# Mutating a nanobody against the endodeoxyribonuclease RuvC

The target is RuvC from the Patescibacteria group, a member of the enzyme family that cuts Holliday junctions in DNA. The sequence used here may cover just one domain. The modelled binding site is mostly helical, with a hydrophobic patch bordered by loops and charged side chains.

Target sequence: MRNEKTTILGIDPGYGRLGYAILKKTPKKEELLEYSCIENPAGRKYHEKISTITQKIEEIIKKFRPSVLAIEKIYFNKNQKTALQVAEVKGIIIHLALKNKMKIIEYTPLQVKIATCGYGKASKNQMIKMVNLLTDLKKTPKHDDTYDAIALCLTCAARNEHLWTKYSI

Starting nanobody: QVQLQESGGGLVQSGGSLRLSCAASRNIRSFDNMGWYRQAPGNQRELVASIFAFGYTDYVDSVKGRFTISRDIAENTVYLQMNSLNPEDTAVYYCKGTRADDDRRLDYWGKGTQVTVSS

Co-folded model of the target and the binder:
């Protein structure tokens, strides 16, 4: 028996704000089930921010039971002050995904832009336009981080059948 | 090595139709997008039509309503249906596939097929 349903959790990892989206993929269509942003209030201590993110991601995984995590590949820049904190958040998310037996696929910004916009130098506004065209959003996201998470889901959905499907005999 | 092979070009009278085919040596779903470009003598190569991994299509204004890009994933083939052809459509038509591999864009081009539209 072949179960062709796949539920993708897309995450744009962030320290103060983390975008996420849940996309259900069937052979015939893709459906966004939820998309939002986890925000930490200003002034909250670093480890309290981590606890909030961990709890909310665990709740999302239990609610939607995704089988795939699509997450942005992090590139370090010597001048990026929060890069280490973002990497720690990403590590926690990967651990939670593995604990729940999810497959993990990382995408670069170039991969996301080419998959969604057809153009590697696409602007953020062009990507937002394409996300709106490719999906029928009922509620307009307040933050670009949410659009980035949706784009990760769409990239995974577009590429998944020939990149991570096991070979048959 | 990925290979793209165009076919279906030729000579056609103004107002006629042609269908170009681009056969790929690997699964066309492995490309993030595919498209058709054309180059008339003395001109730069220009985009004609694109088809994205999601099936979304886009066209240059001069061919909208006349040309249709499509694909058959089972046959690993991308098509360009060209209707209402005029002499300004005369060019060598090239198939292109694009894939992002980490931070590297990989472009694959066919060798081209000549389309000539006579008066």
């Amino acid at each position: 028996m072949r179960n062709e349903k796949t539920t993708i959790l897309g995450i744009d990892p962030g320290y103060g704000r983390l975008g996420y989206a849940i996309l259900k993929k069937t052979p015939k269509k893709e459906e966004l089930l939820e998309y939002s942003c986890i925000e930490n209030p200003a002034g909250r201590k670093y480890h309290e921010k981590i606890s909030t993110i961990t709890q909310k991601i665990e709740e999302i995984i239990k609610k939607f039971r995704p089988s795939v995590l699509a997450i942005e590949k992090i590139y370090f820049n010597k001048n990026q002050k929060t890069a280490l904190q973002v990497a720690e958040v990403k590590g926690i998310i990967i651990h939670l995904a593995l604990k729940n037996k999810m497959k993990i696929i990382e995408y670069t910004p170039l991969q996301v832009k080419i998959a969604t916009c057809g153009y590697g130098k696409a602007s953020k506004n062009q990507m937002i336009k394409m996300v709106n065209l490719l999906t029928d959003l009922k509620k307009t996201p307040k933050h670009d981080d949410t659009y980035d998470a949706i784009a990760l889901c769409l990239t995974c959905a577009a590429r998944n059948e020939h990149l991570w499907t096991k070979y048959s005999i | 090595q990925v290979q793209l092979q165009e076919s279906g070009g030729g000579l056609v009278q103004s107002g006629g139709s042609l269908r170009l085919s681009c056969a790929a040596s690997r699964n066309i779903r492995s490309f993030d997008n595919m498209g058709w470009y054309r180059q008339a003598p003395g001109n730069q190569r220009e985009l004609v039509a694109s088809i994205f991994a999601f099936g979304y299509t886009d066209y240059v204004d001069s061919v909208k309503g006349r040309f249709t890009i499509s694909r058959d994933i089972a046959e690993n083939t991308v098509y360009l249906q060209m209707n209402s052809l005029n002499p300004e459509d005369t060019a060598v038509y090239y198939c292109k596939g694009t894939r992002a591999d980490d931070d590297r864009r990989l472009d694959y081009w066919g060798k081209g097929t000549q389309v000539t539209v006579s008066s």

All structures and binding changes described here are computed by a structure prediction model, and none is measured.

In the starting model, the nanobody's CDR1 loop forms salt bridges with target Arg159 and Glu161. CDR2 lays aromatic side chains over target Met130, Leu134 and Leu154, while CDR3 runs past target Ile114 and Gln111 toward Tyr75. Each mutant is compared with the reference, meaning the best design up to that point.

## Arg99Lys

Arg99, in CDR3, sits close to another positive charge, target Arg159. With lysine in its place, predicted binding is reduced, and the starting design remains the reference. The mutant has no reliably modelled pose, so contacts cannot explain the cost of this conservative exchange.

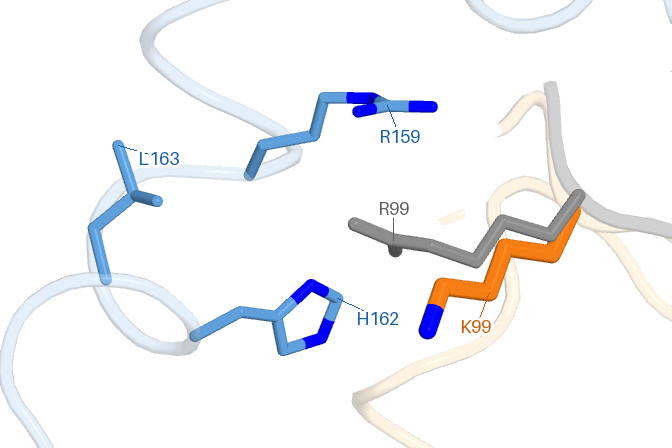
Arg99Lys near target Arg159, His162 and Leu163, with the old side chain in gray, the new one in orange and target residues in blue. Here and below, any dashes link polar atoms that lie close in one sampled model; a bond that most other predictions lack is treated as absent in the text.

## Asp32Tyr

Asp32, in CDR1, rests against target Ile114 and forms a salt bridge with target Arg159. The tyrosine mutant is expected to be a weaker binder and is set aside. Its placement on the target is uncertain, but a bulky neutral ring cannot make the salt bridge, which is a likely reason for the loss.

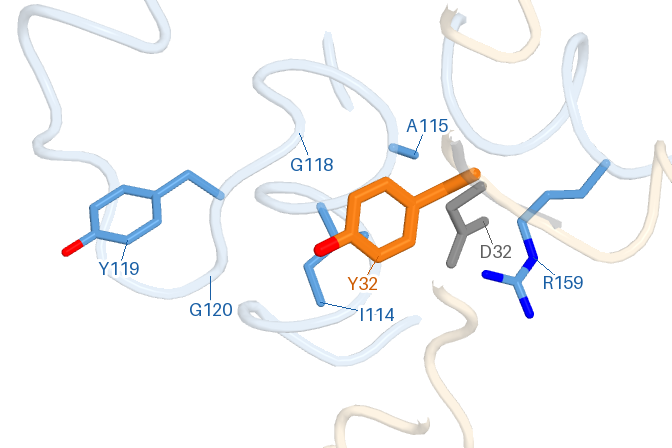
Asp32Tyr laid onto the earlier design's pose, with target Ile114, Gly118 and Arg159.

## Phe54Leu

Phe54, in CDR2, lies on the hydrophobic patch formed by target Leu134, Leu154 and Ala158. Changing it to leucine is predicted to be beneficial, and this mutant becomes the reference. Leu54 keeps target Leu154 and Ala158, gives up Leu134 and reaches Glu30 and Ala157. A smaller, flexible aliphatic side chain may fit this helical surface better than a flat ring.

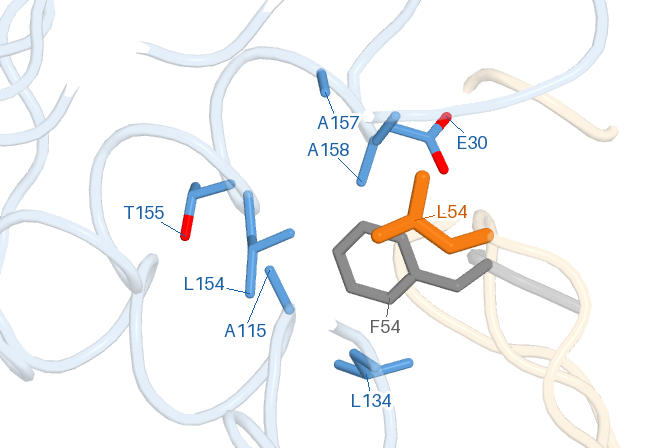
Phe54Leu among target Glu30, Leu134, Leu154, Ala157 and Ala158.

## Phe52Ile

In the new reference, Phe52 of CDR2 covers target Thr116, Cys117, Gly118 and Met130. Predicted binding is improved with isoleucine, so the mutation is carried forward.

Ile52 contacts target Leu134 instead, and its neighbors adjust. Nanobody Leu54 trades target Ala157 for Leu134, while nanobody Asn33 settles against target Gly118 and moves its hydrogen bond from the backbone of Ile114 to that of Gly118. The gain may come from this repacking as a whole.

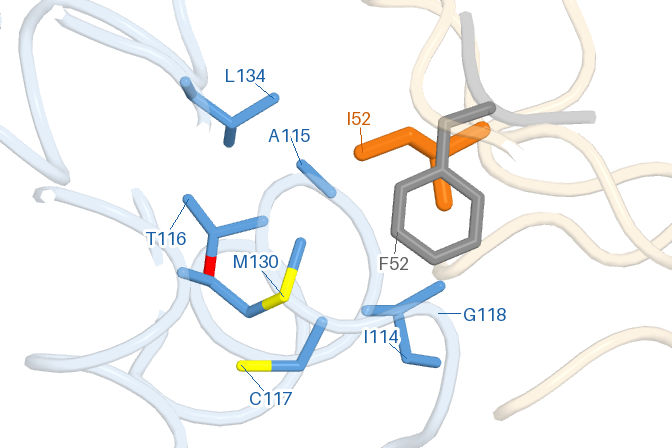
Phe52Ile with target Cys117, Gly118, Met130 and Leu134.

## Ile52Thr

Threonine now replaces Ile52, the nanobody's new contact with target Leu134. The mutant is expected to be a much weaker binder, and isoleucine stays. No dependable pose emerges. Threonine branches at the same carbon as isoleucine but is shorter and polar, which suggests that this position needs enough nonpolar surface to reach the patch.

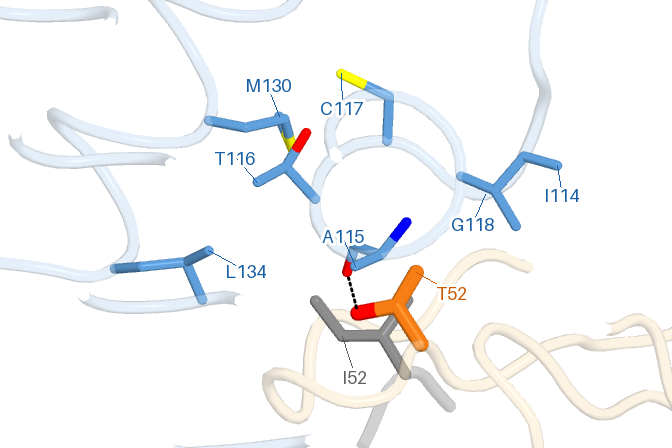
Ile52Thr with target Cys117, Met130 and Leu134.

## Asp102Gly

Asp102, in CDR3, makes a salt bridge with target Lys73 and a backbone hydrogen bond to target Thr108. Substituting glycine is predicted to be beneficial, and the mutation joins the reference. The hydrogen bond survives and the salt bridge disappears, so the contacts alone do not account for the gain. Glycine may let the loop adopt a more comfortable conformation, and a salt bridge can be worth little once the cost of shedding water is paid.

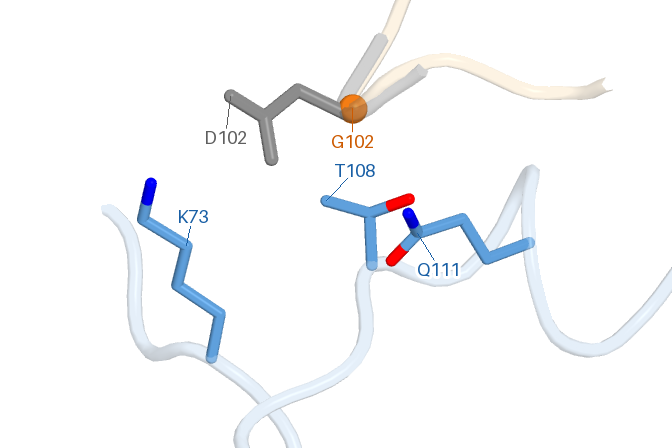
Asp102Gly beside target Lys73, Thr108 and Gln111.

## Asn33Val

Asn33, in CDR1, touches target Gly118 and hydrogen-bonds to its backbone. With valine here, the nanobody is expected to be a stronger binder, and it becomes the reference. Val33 still touches Gly118, though its side chain cannot make the hydrogen bond. A compact nonpolar group may suit the close approach that a target glycine allows.

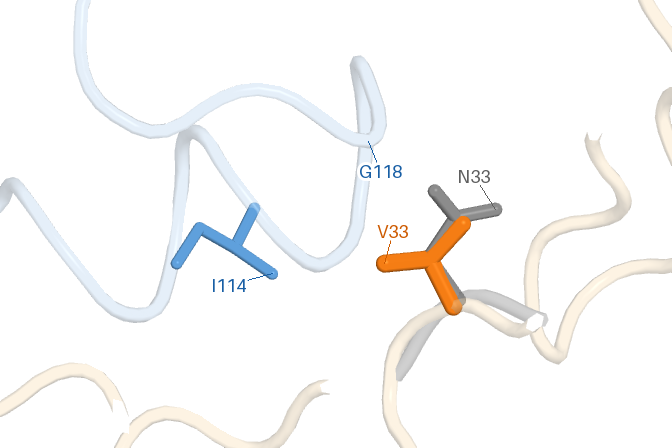
Asn33Val next to target Ile114 and Gly118.

## Asp32Ile

Nanobody Asp32 still contacts target Ile114 and pairs with target Arg159. An isoleucine in its place is predicted to be strongly deleterious, so the aspartate is retained. The model cannot place this mutant with confidence. Any hydrophobic contact that isoleucine might offer Ile114 apparently fails to make up for the missing charge.

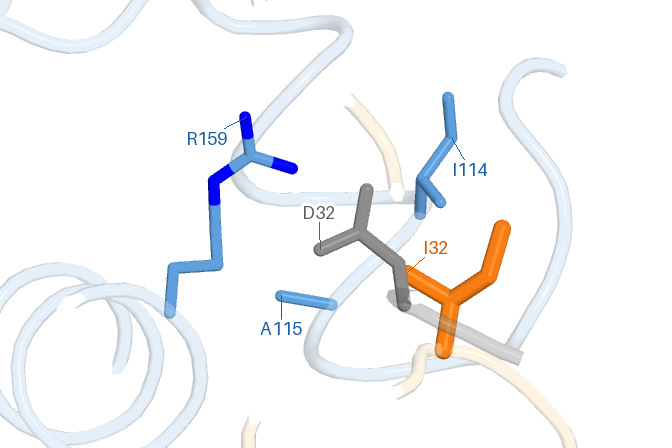
Asp32Ile with target Ile114, Ala115 and Arg159.

## Arg99Val

Replacing nanobody Arg99 with valine removes the positive charge next to target Arg159. Predicted binding is essentially unchanged, and the reference keeps arginine. Val99 makes no consistent contact with the target, while nanobody Ala100 shifts from target Leu110 to Ile114. The neighboring like charges seem to cost less than their proximity suggests.

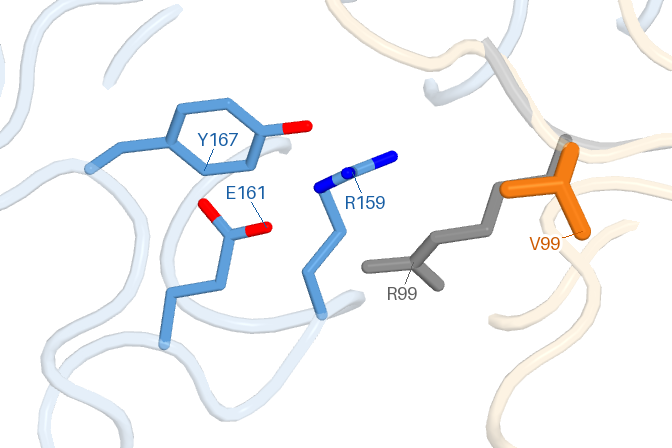
Arg99Val near target Arg159, Glu161 and Tyr167.

## Arg99Tyr

Tyrosine puts an aromatic ring in place of the same arginine beside target Arg159. This mutation is predicted to be neutral and is not adopted. Tyr99 and nanobody Arg26 now meet target Trp164, and nanobody Asn27 and Ser30 meet target Leu163. These added contacts lie at the edge of the site and appear to bring no net benefit.

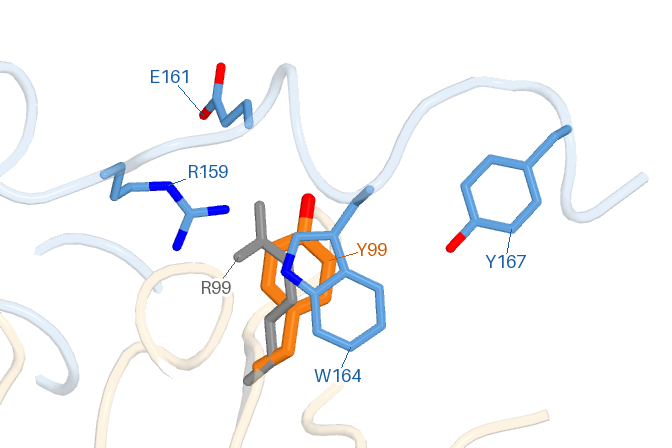
Arg99Tyr near target Arg159, Trp164 and Tyr167.

## Val33Asp

Nanobody Val33, which leans on target Gly118, is changed to aspartate. Predicted binding is reduced, and valine stays. Asp33 keeps the Gly118 contact, nanobody Arg29 gains a salt bridge with target Glu161, and nanobody Arg105 reaches target Tyr119. The cost of holding a charge against an uncharged stretch of backbone probably outweighs these additions.

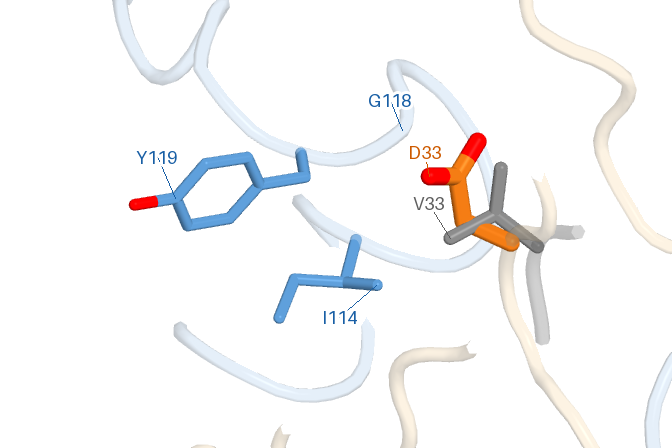
Val33Asp with target Ile114, Gly118 and Tyr119.

## Leu54Ile

Nanobody Leu54 nestles among target Leu134, Leu154 and Ala158. Its isomer isoleucine is expected to give a weaker binder, so leucine is kept. Ile54 holds on to target Leu134 and touches Glu30 but loses Leu154 and Ala158. Since the two side chains are similarly hydrophobic, shape is the likely cause: leucine branches farther from the backbone and may fill the patch better.

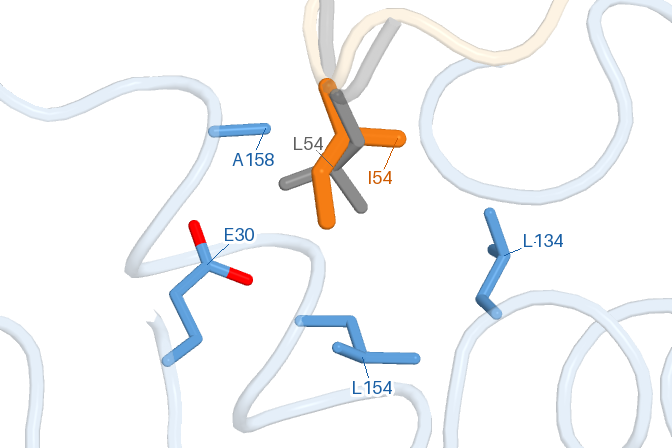
Leu54Ile among target Glu30, Leu134, Leu154 and Ala158.

## Asp32Ser

Serine offers a small, polar, uncharged replacement for Asp32, the nanobody's partner for target Ile114 and Arg159. Predicted binding is greatly reduced, and the reference stands. Ser32 still touches Ile114, but the salt bridge is gone. Because the packing contact survives, this mutant points more directly to the importance of the charge.

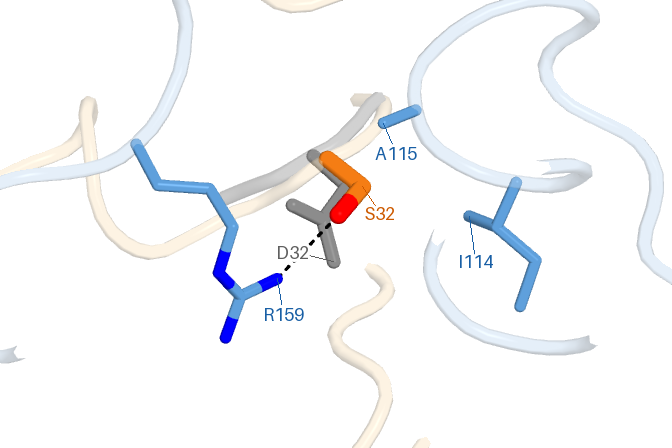
Asp32Ser beside target Ile114, Ala115 and Arg159.

## Arg29Ser

In the reference, Arg29 of CDR1 only grazes target Ala157, Ala158 and Asn160. Shortening it to serine is predicted to be neutral, and arginine remains. Ser29 makes only a glancing contact with Ala158, consistent with a peripheral position that contributes little with either side chain.

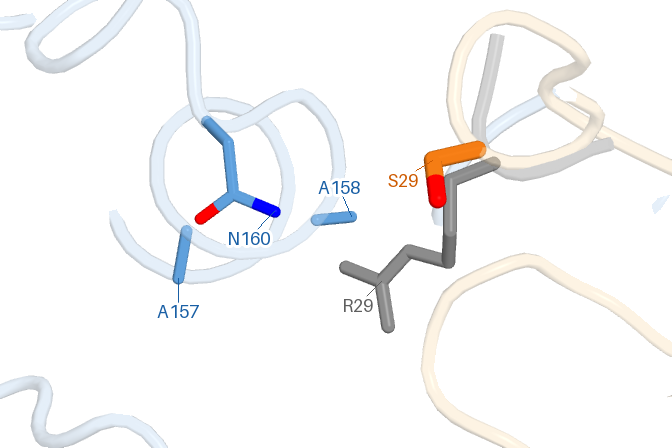
Arg29Ser near target Ala157, Ala158 and Asn160.

## Asp32Thr

Threonine brings both a hydroxyl and a methyl group to the spot where nanobody Asp32 meets target Ile114 and Arg159. The mutant is expected to be a far weaker binder and is discarded. Its pose is unresolved, but threonine, like the other replacements here, lacks the negative charge that Arg159 appears to require.

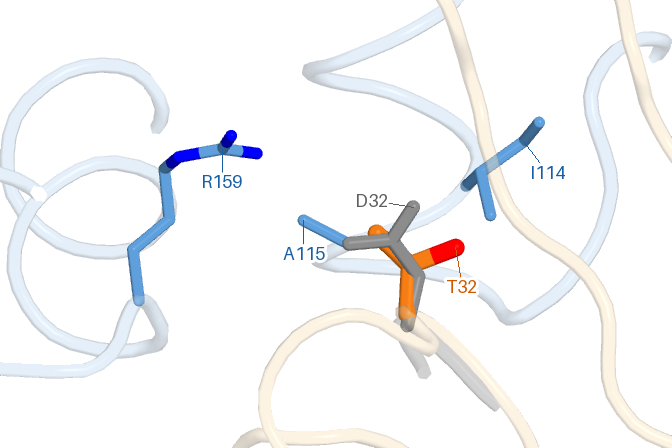
Asp32Thr with target Ile114, Ala115 and Arg159.

## Asn33Val + Phe52Ile + Phe54Leu + Asp102Gly

The best design combines these four mutations. It is expected to be a much stronger binder than the starting nanobody, and its interface is modelled with confidence.

Final nanobody: QVQLQESGGGLVQSGGSLRLSCAASRNIRSFDVMGWYRQAPGNQRELVASIIALGYTDYVDSVKGRFTISRDIAENTVYLQMNSLNPEDTAVYYCKGTRADGDRRLDYWGKGTQVTVSS

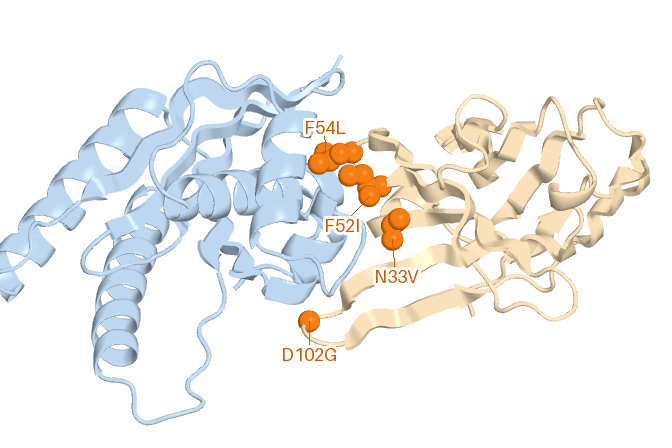
The whole final complex, with the target in pale blue, the nanobody in pale orange and the side chains that differ from the start as orange spheres.

## What this target wants from a binder

The predictions favor aspartate at nanobody position 32, paired with target Arg159. Every uncharged replacement tried there, whether small or large, reduces predicted binding.

Nearby, they favor aliphatic side chains of particular shapes: Val33 against target Gly118, Ile52 against target Leu134, and Leu54 across target Leu134, Leu154 and Ala158. Nanobody Tyr56, which is not varied, extends this surface onto target Met130 and Leu133.

In CDR3, they favor glycine over aspartate at position 102, with the backbone hydrogen bond to target Thr108 intact. The loop's other modelled contacts include Ala100 with target Leu110, Gln111 and Arg159, Asp103 with target Tyr75, and Thr98 and Arg105 with target Ile114, though no mutant tests them.

The predictions argue against aspartate at nanobody position 33, threonine at 52, isoleucine at 54 and lysine at 99, and phenylanine is a poorer choice than the selected residues at 52 and 54. Serine at 29 and valine or tyrosine at 99 make little difference. Overall, they favor keeping the charge pair with Arg159 and refining the fit to the hydrophobic patch over adding contacts at the rim.